# Side-chain chemistry at an antibody interface with a virion protein

A binder for this site on a virion protein must recognize several kinds of chemistry at once. The target's strands mix valines and aromatic rings with charged groups, and the neighbouring loops present backbone atoms that need hydrogen-bond partners if buried. The problem is to cover the nonpolar surface while still satisfying the polar groups around it.

The target sequence is: MVELGYFSKTWVVDVTAASDVFANPGNGQTFMLRADRKIHIARSVDNNAEATTGDCLLLADEPASFAMEVGGSIAFILADGETDGKIFITQVN

The starting antibody Fv is: VH: QVQLQESGPGLVKPSQTLSLSCTVSGGSISDDDYVWSWIRQYPGKGLEWIGYILANGVTAYNPSLKSRITISQHTSENQFSLKLNSVTVADTAVYYCARGDYQYYYSGGKMIWGQGTMVTVSS VL: QSVLTQPPSASGSPGQSVTISCTGTSSDKRRIRYVSWYQHHPGKAPKLIISENNKRPSGVPDRFSGSKSGNTASLTVSGLQAEDEAEYYCSSRVSNRELVFGGGTKLTVL

This is the structural model for those sequences.
Amino acid sequence: MVELGYFSKTWVVDVTAASDVFANPGNGQTFMLRADRKIHIARSVDNNAEATTGDCLLLADEPASFAMEVGGSIAFILADGETDGKIFITQVN
Amino acid sequence: QVQLQESGPGLVKPSQTLSLSCTVSGGSISDDDYVWSWIRQYPGKGLEWIGYILANGVTAYNPSLKSRITISQHTSENQFSLKLNSVTVADTAVYYCARGDYQYYYSGGKMIWGQGTMVTVSS
Amino acid sequence: QSVLTQPPSASGSPGQSVTISCTGTSSDKRRIRYVSWYQHHPGKAPKLIISENNKRPSGVPDRFSGSKSGNTASLTVSGLQAEDEAEYYCSSRVSNRELVFGGGTKLTVL
Repeated sequence: MVELGYFSKTWVVDVTAASDVFANPGNGQTFMLRADRKIHIARSVDNNAEATTGDCLLLADEPASFAMEVGGSIAFILADGETDGKIFITQVN
Repeated sequence: QVQLQESGPGLVKPSQTLSLSCTVSGGSISDDDYVWSWIRQYPGKGLEWIGYILANGVTAYNPSLKSRITISQHTSENQFSLKLNSVTVADTAVYYCARGDYQYYYSGGKMIWGQGTMVTVSS
Repeated sequence: QSVLTQPPSASGSPGQSVTISCTGTSSDKRRIRYVSWYQHHPGKAPKLIISENNKRPSGVPDRFSGSKSGNTASLTVSGLQAEDEAEYYCSSRVSNRELVFGGGTKLTVL
């Protein structure tokens, strides 16, 4: 058993050419994100995050860890030229 | 086995606030695997999603109703509530509460429903 | 208003198959995701019969099946029985936060 953290829950959401969001559903604060497409991401302290193709780029299959406040959200949108894909968001305990 | 039960007045006068409560048994509204939802059905029309509340109090609302809706949680009673302001006859409907699955977004809502409560808006 | 379009009615005789369609908008920004189907008998709670386009929850007879191709989902009821007479609703998310329902289809068993 990993003592410093382990993956407790994973959400799977769609990523498309339209900005969409994953809102923190609980009290967890540390998350890992992986997408199967090249995407742009943006975070907000509220549940209204929006992403544009000018926001932070994340390469396909490259995991990124991030903090998300209670009440916060992360938004995502496909990078130009990508087809619809999936994002895997894991709460790290 | 999770069960949901709506409660509230069956008759509300126009311009008043409709207030409903949903009592959850066999589960917890603090379970962050789920969304806790309100849906309504006007007689002779289809279902309309009103909104949901997450375990941590975050809400999402139907954009067409957003300005009139408040969904709240009452964790100590294992309840969540709906307030709809400034009602008209058009708000006459059967109101359902439901539990949806947040962890598996693919499910299209994947809901377990209450029995529904009829609310009539009339003078 | 409704993002999901269903026929208002469908009918079949006992033992036959009936298929109910559910078509989403053509907009890329509000494209439907995975589809669920609910059976609703008057006076009772709606019951989930298909999730994730084609998955049957435990306790749902295997004569209910679902599929999705492109922007259209389908519910097929085979071996039609009298108790299948009900309203059927499709639902889908159009974003990670917004859920929509179809207008419903009244299935009559002749």

Binder residues carry the prefix H: or L: for the heavy or light chain, while target residues have none. Numbering runs sequentially along each chain and follows no antibody scheme. All structures and effects on binding come from prediction, not laboratory measurement. Each trial mutates the working design, the best so far, and is compared with it.

## The heavy-chain loops and the central strands

Trial 1 changes H: alanine 55 to isoleucine, H: tyrosine 102 to threonine and H: tyrosine 106 to leucine. The alanine, in CDR-H2, grazes Pro25. In CDR-H3, H:Tyr102 packs against Phe22 and Pro25 and hydrogen-bonds to the Ala23 backbone, while H:Tyr106 rests on Val12. Our calculations indicate that these mutations disfavor complex formation. The isoleucine remains peripheral, the threonine bonds only to Trp11, and the leucine finds no stable partner. H:Asp32 and H:Asn56 also lose hold of Pro25, so reduced coverage of that proline may contribute.

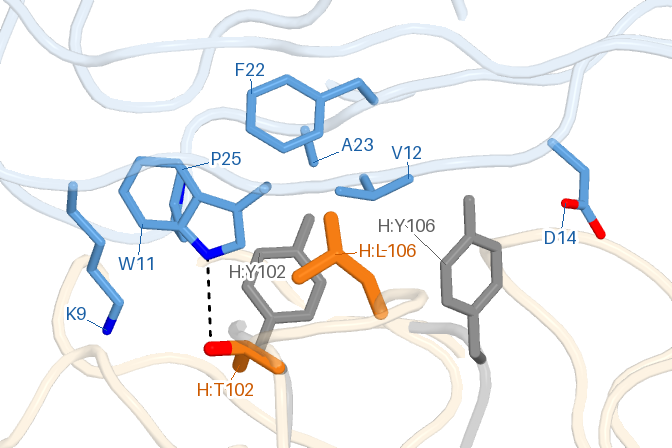
H: tyrosine 102 to threonine and H: tyrosine 106 to leucine near Trp11, Val12, Phe22 and Pro25, with old side chains gray, new ones orange and target residues blue. Only one of the repeated predictions is pictured each time, with dashes for its possible hydrogen bonds; the text counts only contacts that most of the models share.

Trial 2 changes H: leucine 54 to tyrosine and H: tyrosine 105 to isoleucine, replacing residues that lie against Pro25 and against Val13 and Asp14, respectively. If both mutations are made, predicted binding is poorer. The new tyrosine touches Ala23 as well as Pro25, and the isoleucine shifts to Val12 and Lys86. Both still pack, so the contacts do not explain the loss.

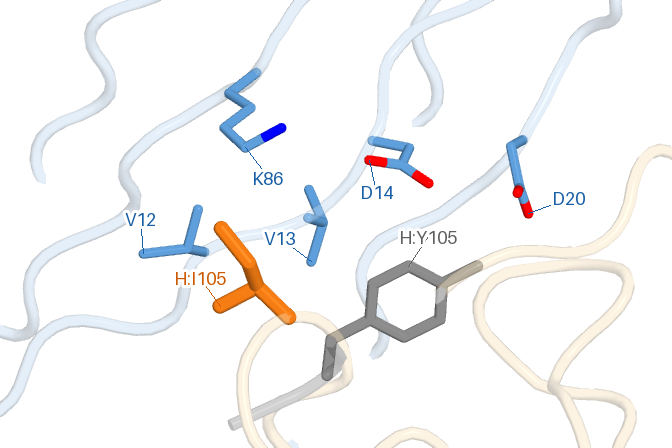
H: tyrosine 105 to isoleucine beside Val12, Val13, Asp14 and Lys86.

Trial 3 changes H: valine 58 to histidine, H: tyrosine 102 to isoleucine and L: asparagine 96 to histidine. The valine contacts Asn47 and Gly71, and the tyrosine spans Phe22 to Pro25. The asparagine, in CDR-L3, touches Val13 and hydrogen-bonds to Asp20 and the Val21 backbone. When these mutations are introduced, the modelled complex is far weaker. No reliable pose emerges, and with separate patches disturbed together, no single cause can be assigned.

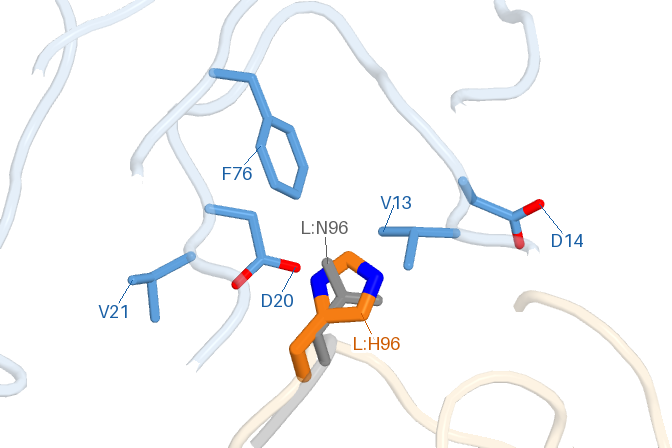
L: asparagine 96 to histidine near Val13, Asp20 and Val21.

Trial 4 changes only H: leucine 54 to glutamate, at a position that leans on Pro25. According to the structural model, this greatly decreases binding. The binder cannot be placed with confidence. A carboxylate is costly to strip of water, and the proline ring presumably offers nothing in return.

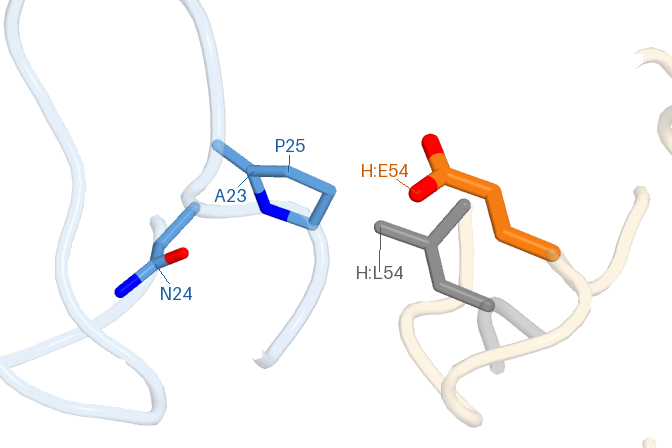
H: leucine 54 to glutamate beside Ala23, Asn24 and Pro25.

Trial 5 changes H: tyrosine 105 to tryptophan and L: arginine 31 to glycine. The tyrosine covers Val13 and Asp14, and the arginine, in CDR-L1, forms a salt bridge with Asp84. The pair probably leaves the modelled binder holding the target about as tightly. Neither replacement keeps a steady contact, though L:Asn96 gains a bond to the Asp14 backbone. The lost contacts may matter little, or opposing effects may cancel. The starting design is retained.

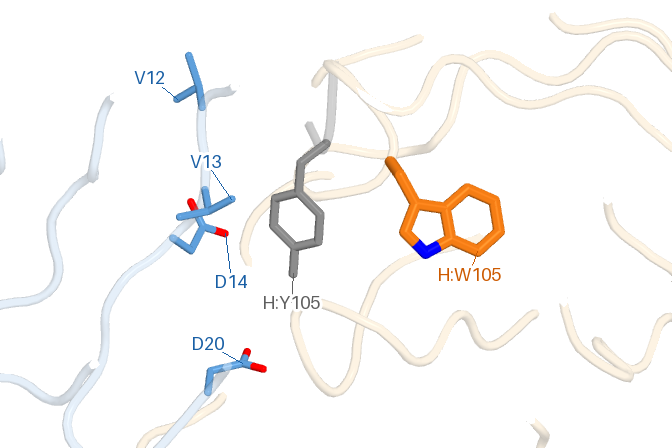
H: tyrosine 105 to tryptophan near Val12, Val13 and Asp14.

Trial 6 combines H: tyrosine 105 to tryptophan with H: tyrosine 106 to phenylalanine, altering the rings on Val13 and Asp14 and on Val12. The binder bearing both is predicted to engage the target more tightly than the working design does, and replaces it. The tryptophan again has no steady contact, but H:Phe106 settles against Trp11, Val13 and Phe22, and H:Tyr52 gains a hydrogen bond to Asn47. A ring without a hydroxyl plausibly suits this hydrophobic patch, although the phenylalanine is not tested alone.

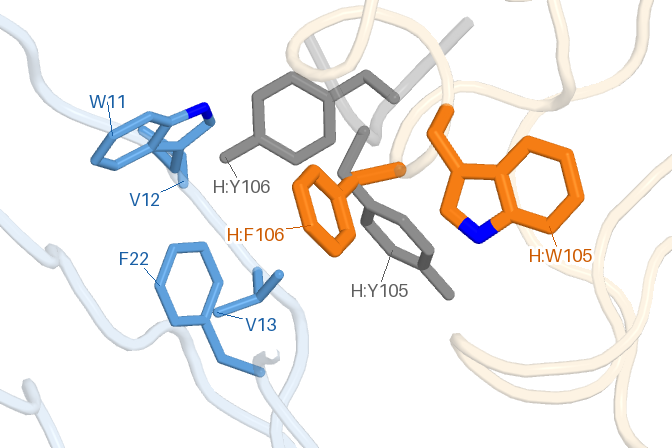
H: tyrosine 106 to phenylalanine and H: tyrosine 105 to tryptophan, superimposed near Trp11, Val12, Val13 and Phe22.

Trial 7 changes H: tyrosine 102 to phenylalanine. The tyrosine now touches Trp11 as well as Phe22 and Pro25, and still bonds to the Ala23 backbone. Our calculations indicate that the mutation disfavors complex formation. The ring keeps its packing but loses the hydrogen bond, which suggests that the hydroxyl is useful here because it has a partner.

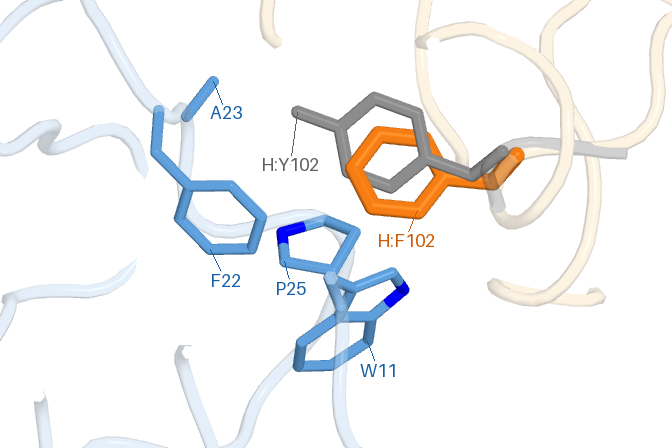
H: tyrosine 102 to phenylalanine among Trp11, Phe22, Ala23 and Pro25.

## The light-chain loops

Trial 8 changes L: tyrosine 34 to phenylalanine and L: arginine 97 to asparagine. The tyrosine only brushes Lys86, whereas the arginine packs along Val21 and Asn47 and bonds to Asn48 and the Asn47 backbone. If these mutations are made, binding is expected to be far poorer. The phenylalanine meets Asp14, but the asparagine keeps only the backbone bond, and several heavy-chain contacts lapse, including that of H:Tyr52 with Asn47. The shorter side chain probably cannot span Val21 and Asn48, though its effect is not isolated.

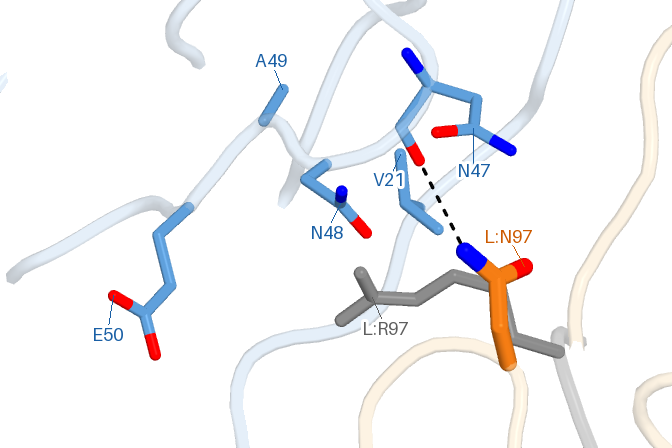
L: arginine 97 to asparagine near Val21, Asn47 and Asn48.

Trial 9 changes L: arginine 31 to leucine and L: serine 95 to glutamate. The arginine pairs with Asp84, and the serine sits at the edge of Asp20. When both are introduced, the predicted complex is weaker. Neither new residue holds a contact. L:Arg33 takes over Asp84 and L:Arg30 pairs with Asp20, but L:Asn96 loses its backbone bond to Asp20. Since trial 5 tolerates removal of L:Arg31, repulsion between the glutamate and Asp20 is a plausible cause.

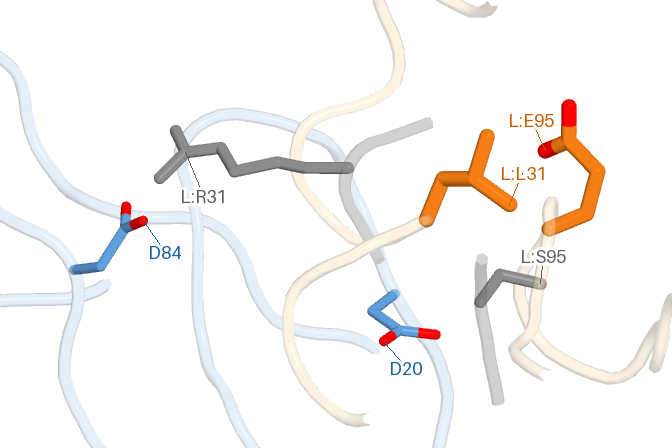
L: arginine 31 to leucine and L: serine 95 to glutamate, with Asp20 and Asp84.

## Around Lys9 and Pro25

Trial 10 changes H: aspartate 33 to glutamate and H: leucine 54 to phenylalanine. The aspartate, in CDR-H1, forms a salt bridge with Lys9, and the leucine contacts Pro25. According to the structural model, the pair sharply decreases binding. The glutamate scarcely reaches Lys9 despite its unchanged charge, while the phenylalanine packs on Ala23 and Pro25, like the tyrosine in trial 2. Hydrogen bonds to Asn47 and Val21 also disappear, suggesting that the larger side chains disturb the wider fit.

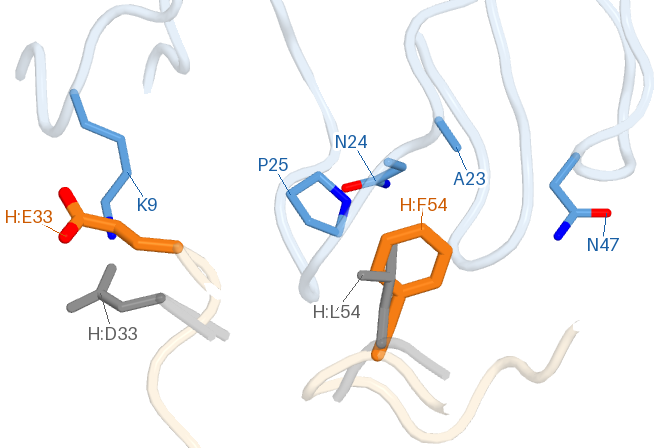
H: leucine 54 to phenylalanine and H: aspartate 33 to glutamate near Lys9, Ala23 and Pro25.

Trial 11 changes H: tyrosine 102 to glutamine, replacing the ring that lies against Trp11, Phe22 and Pro25 and bonds to Ala23. The mutation probably leaves the modelled binder holding the target far less tightly. Glutamine only skims Trp11, Ala23 and Pro25, and H:Phe106 slips from Val13 toward Val12. The loss exceeds that with phenylalanine, implying that the ring contributes along with the hydroxyl.

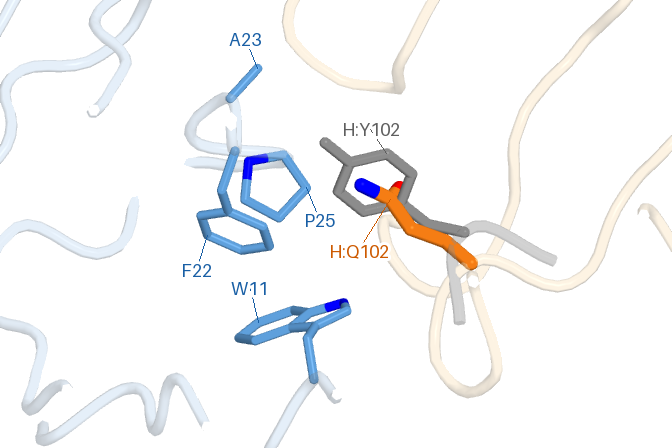
H: tyrosine 102 to glutamine among Trp11, Phe22, Ala23 and Pro25.

Trial 12 changes H: tyrosine 102 to arginine, within the same cluster of target rings. The binder bearing it is predicted to engage the target far less tightly than the working design does. No dependable pose is found. Although arginine can stack on aromatic rings, a flexible, charged side chain seems unable to supply tyrosine's shape and hydrogen-bond geometry.

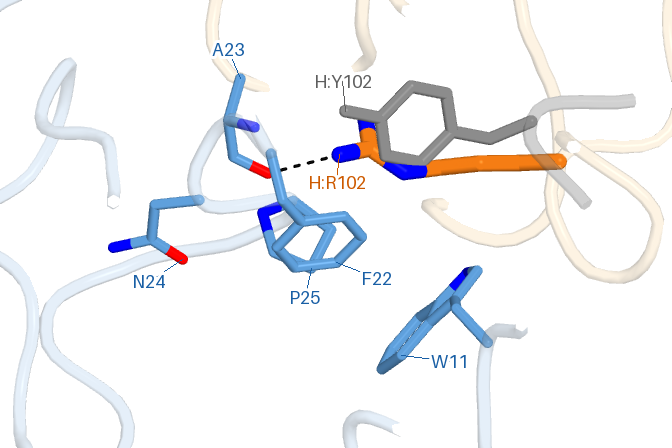
H: tyrosine 102 to arginine near Trp11, Phe22, Ala23 and Pro25.

## Backbone contacts along the loops and strands

Trial 13 changes L: asparagine 96 to tyrosine. The asparagine lies against Asp20, bonds to it through its own backbone, and also bonds to the Val21 backbone. Our calculations indicate that the mutation disfavors complex formation. Tyrosine keeps the Asp20 bond and packs on Val13 and Val21, but gives up the Val21 bond. The added nonpolar contact apparently does not repay the loss of a well-placed amide.

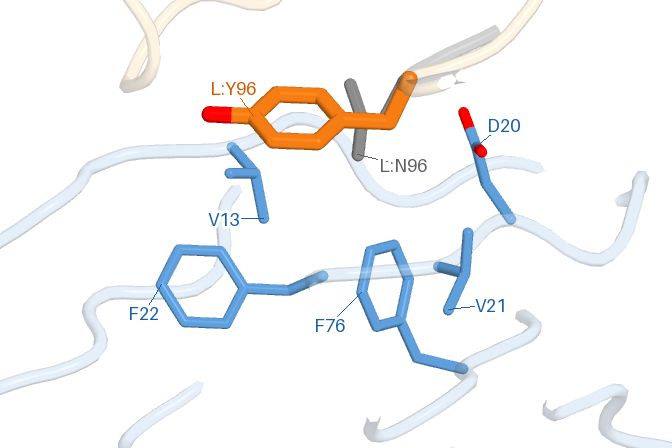
L: asparagine 96 to tyrosine beside Val13, Asp20 and Val21.

Trial 14 changes H: asparagine 56 to tyrosine and L: arginine 97 to tyrosine. The asparagine bonds to the backbone of Asn24 and Gly26 and nestles against Pro25, Gly26 and Val70, while the arginine links Val21, Asn47 and Asn48. If both mutations are made, predicted binding is far poorer. The pose becomes too uncertain to read. Rigid rings may be unable to reproduce either set of hydrogen bonds.

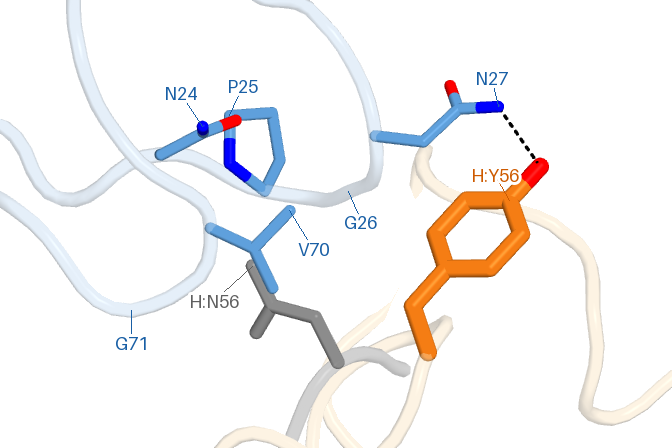
H: asparagine 56 to tyrosine near Asn24, Pro25, Gly26 and Val70.

Trial 15 changes H: asparagine 56 to tryptophan, H: tyrosine 102 to phenylalanine and H: phenylalanine 106 to methionine. The first two residues bond to the backbone around Pro25, and the third covers Trp11, Val13 and Phe22. When all three are introduced, the computed complex is far weaker. There is again no trustworthy pose. The loss exceeds that of trial 7, so crowding by the tryptophan or removal of the H:Phe106 ring probably adds to it.

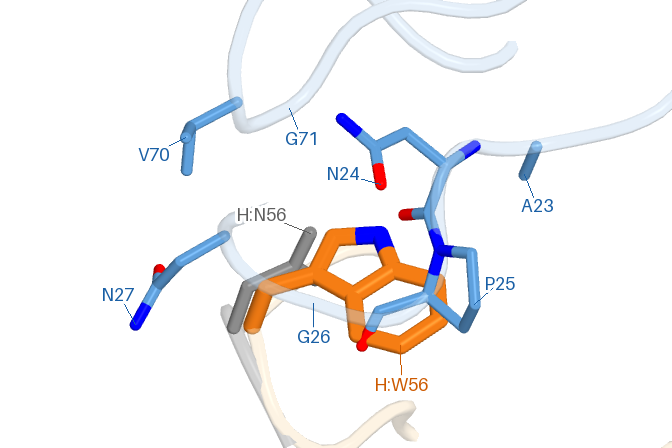
H: asparagine 56 to tryptophan, superimposed near Asn24, Pro25, Gly26 and Val70.

Trial 16 changes H: serine 107 to tyrosine, at a CDR-H3 position with no persistent target contact. According to the structural model, this increases binding, and the variant becomes the working design. H:Tyr107 packs on Val12 and bonds to its backbone, while L:Tyr34 now packs against Asp14 and bonds to it. The larger residue appears to extend the interface along the strand without sacrificing an existing contact.

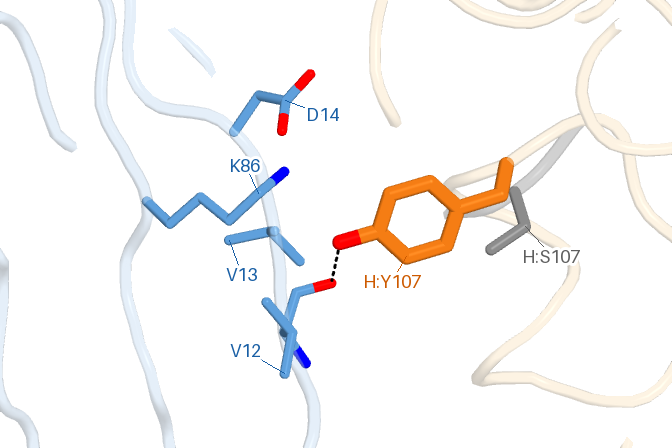
H: serine 107 to tyrosine near Val12, Asp14 and Lys86.

Trial 17 changes H: alanine 55 to leucine, H: asparagine 56 to methionine and H: glutamine 103 to leucine. The alanine grazes Pro25, the asparagine bonds to the Asn24 and Gly26 backbone, and the glutamine packs on Trp11 and bonds to the Val12 backbone. These mutations probably leave the modelled binder holding the target far less tightly. The replacements touch Gly26, Val70 and Trp11, respectively, but make none of those bonds. Despite new contacts elsewhere, the H:Asp32 salt bridge to Lys9 and the hydrogen bonds gained in trial 16 also vanish. Unsatisfied backbone groups are a likely cost.

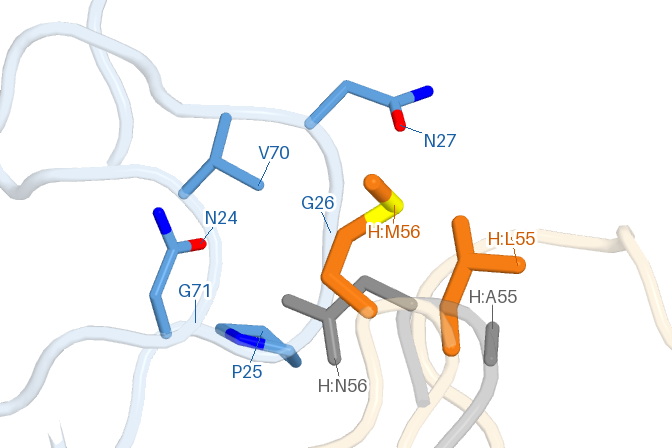
H: asparagine 56 to methionine and H: alanine 55 to leucine near Asn24, Pro25, Gly26 and Val70.

## The margins of CDR-H3 and CDR-L3

Trial 18 changes H: tyrosine 104 to aspartate, H: methionine 111 to leucine and L: arginine 93 to lysine, none of which starts with a steady target contact. The binder bearing them is predicted to engage the target more tightly than the working design does, and all three are kept. Only the lysine reaches the target, just brushing Asp20. Elsewhere, H:Tyr107 gains a bond to Lys86 and L:Asn96 packs on Val21. The effect may be indirect, through loop shape, and cannot be credited to any one mutation.

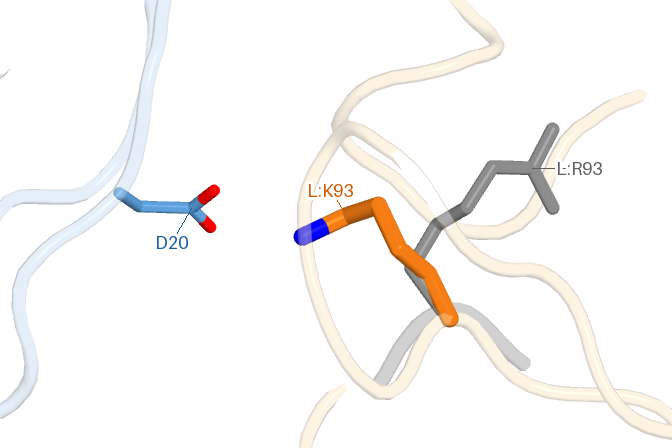
L: arginine 93 to lysine near Asp20.

## The whole interface

The best design combines the mutations of trials 6, 16 and 18. Its interface is modelled with confidence, and its predicted binding is far better than that of the starting design.

Its sequence is: VH: QVQLQESGPGLVKPSQTLSLSCTVSGGSISDDDYVWSWIRQYPGKGLEWIGYILANGVTAYNPSLKSRITISQHTSENQFSLKLNSVTVADTAVYYCARGDYQDWFYGGKLIWGQGTMVTVSS VL: QSVLTQPPSASGSPGQSVTISCTGTSSDKRRIRYVSWYQHHPGKAPKLIISENNKRPSGVPDRFSGSKSGNTASLTVSGLQAEDEAEYYCSSKVSNRELVFGGGTKLTVL

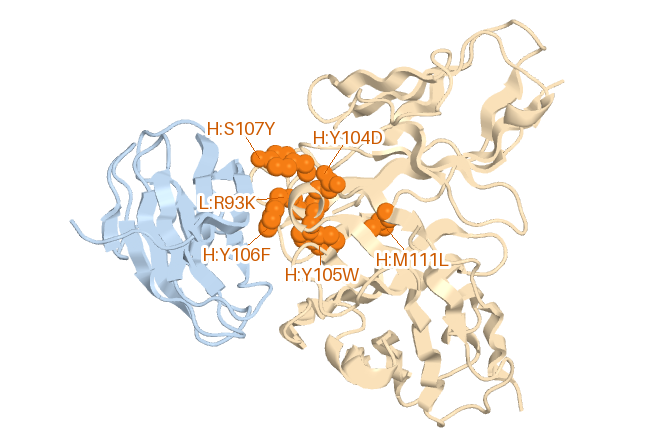
The final complex, with the target pale blue, the binder pale orange and side chains that differ from the start as orange spheres.

The predictions favor an aromatic center over Trp11, Val13, Phe22 and Pro25. H:Tyr102 appears to need both ring and hydroxyl, phenylalanine suits H:106, and tyrosine at H:107 extends coverage to Val12 and Lys86. Beside Pro25, leucine at H:54 is preferred to glutamate and, less certainly, to aromatic rings.

Around this center, they favor amides that meet the target's backbone: H:Asn56 at Asn24 and Gly26, H:Gln103 at Val12, and L:Asn96 at Val21, although only the last is tested alone. Charged residues complete the rim, with H:Asp32 and H:Asp33 at Lys9, L:Arg33 at Asp14, and the long L:Arg97 reaching Asn47 and Asn48. The bridge from L:Arg31 to Asp84 seems more dispensable.

The predictions argue against trading backbone hydrogen bonds for hydrophobic bulk, placing charge against the Pro25 patch, and probably adding an acid beside Asp20. They favor keeping the central contacts intact and exploring nearby loop positions that do not yet touch the target.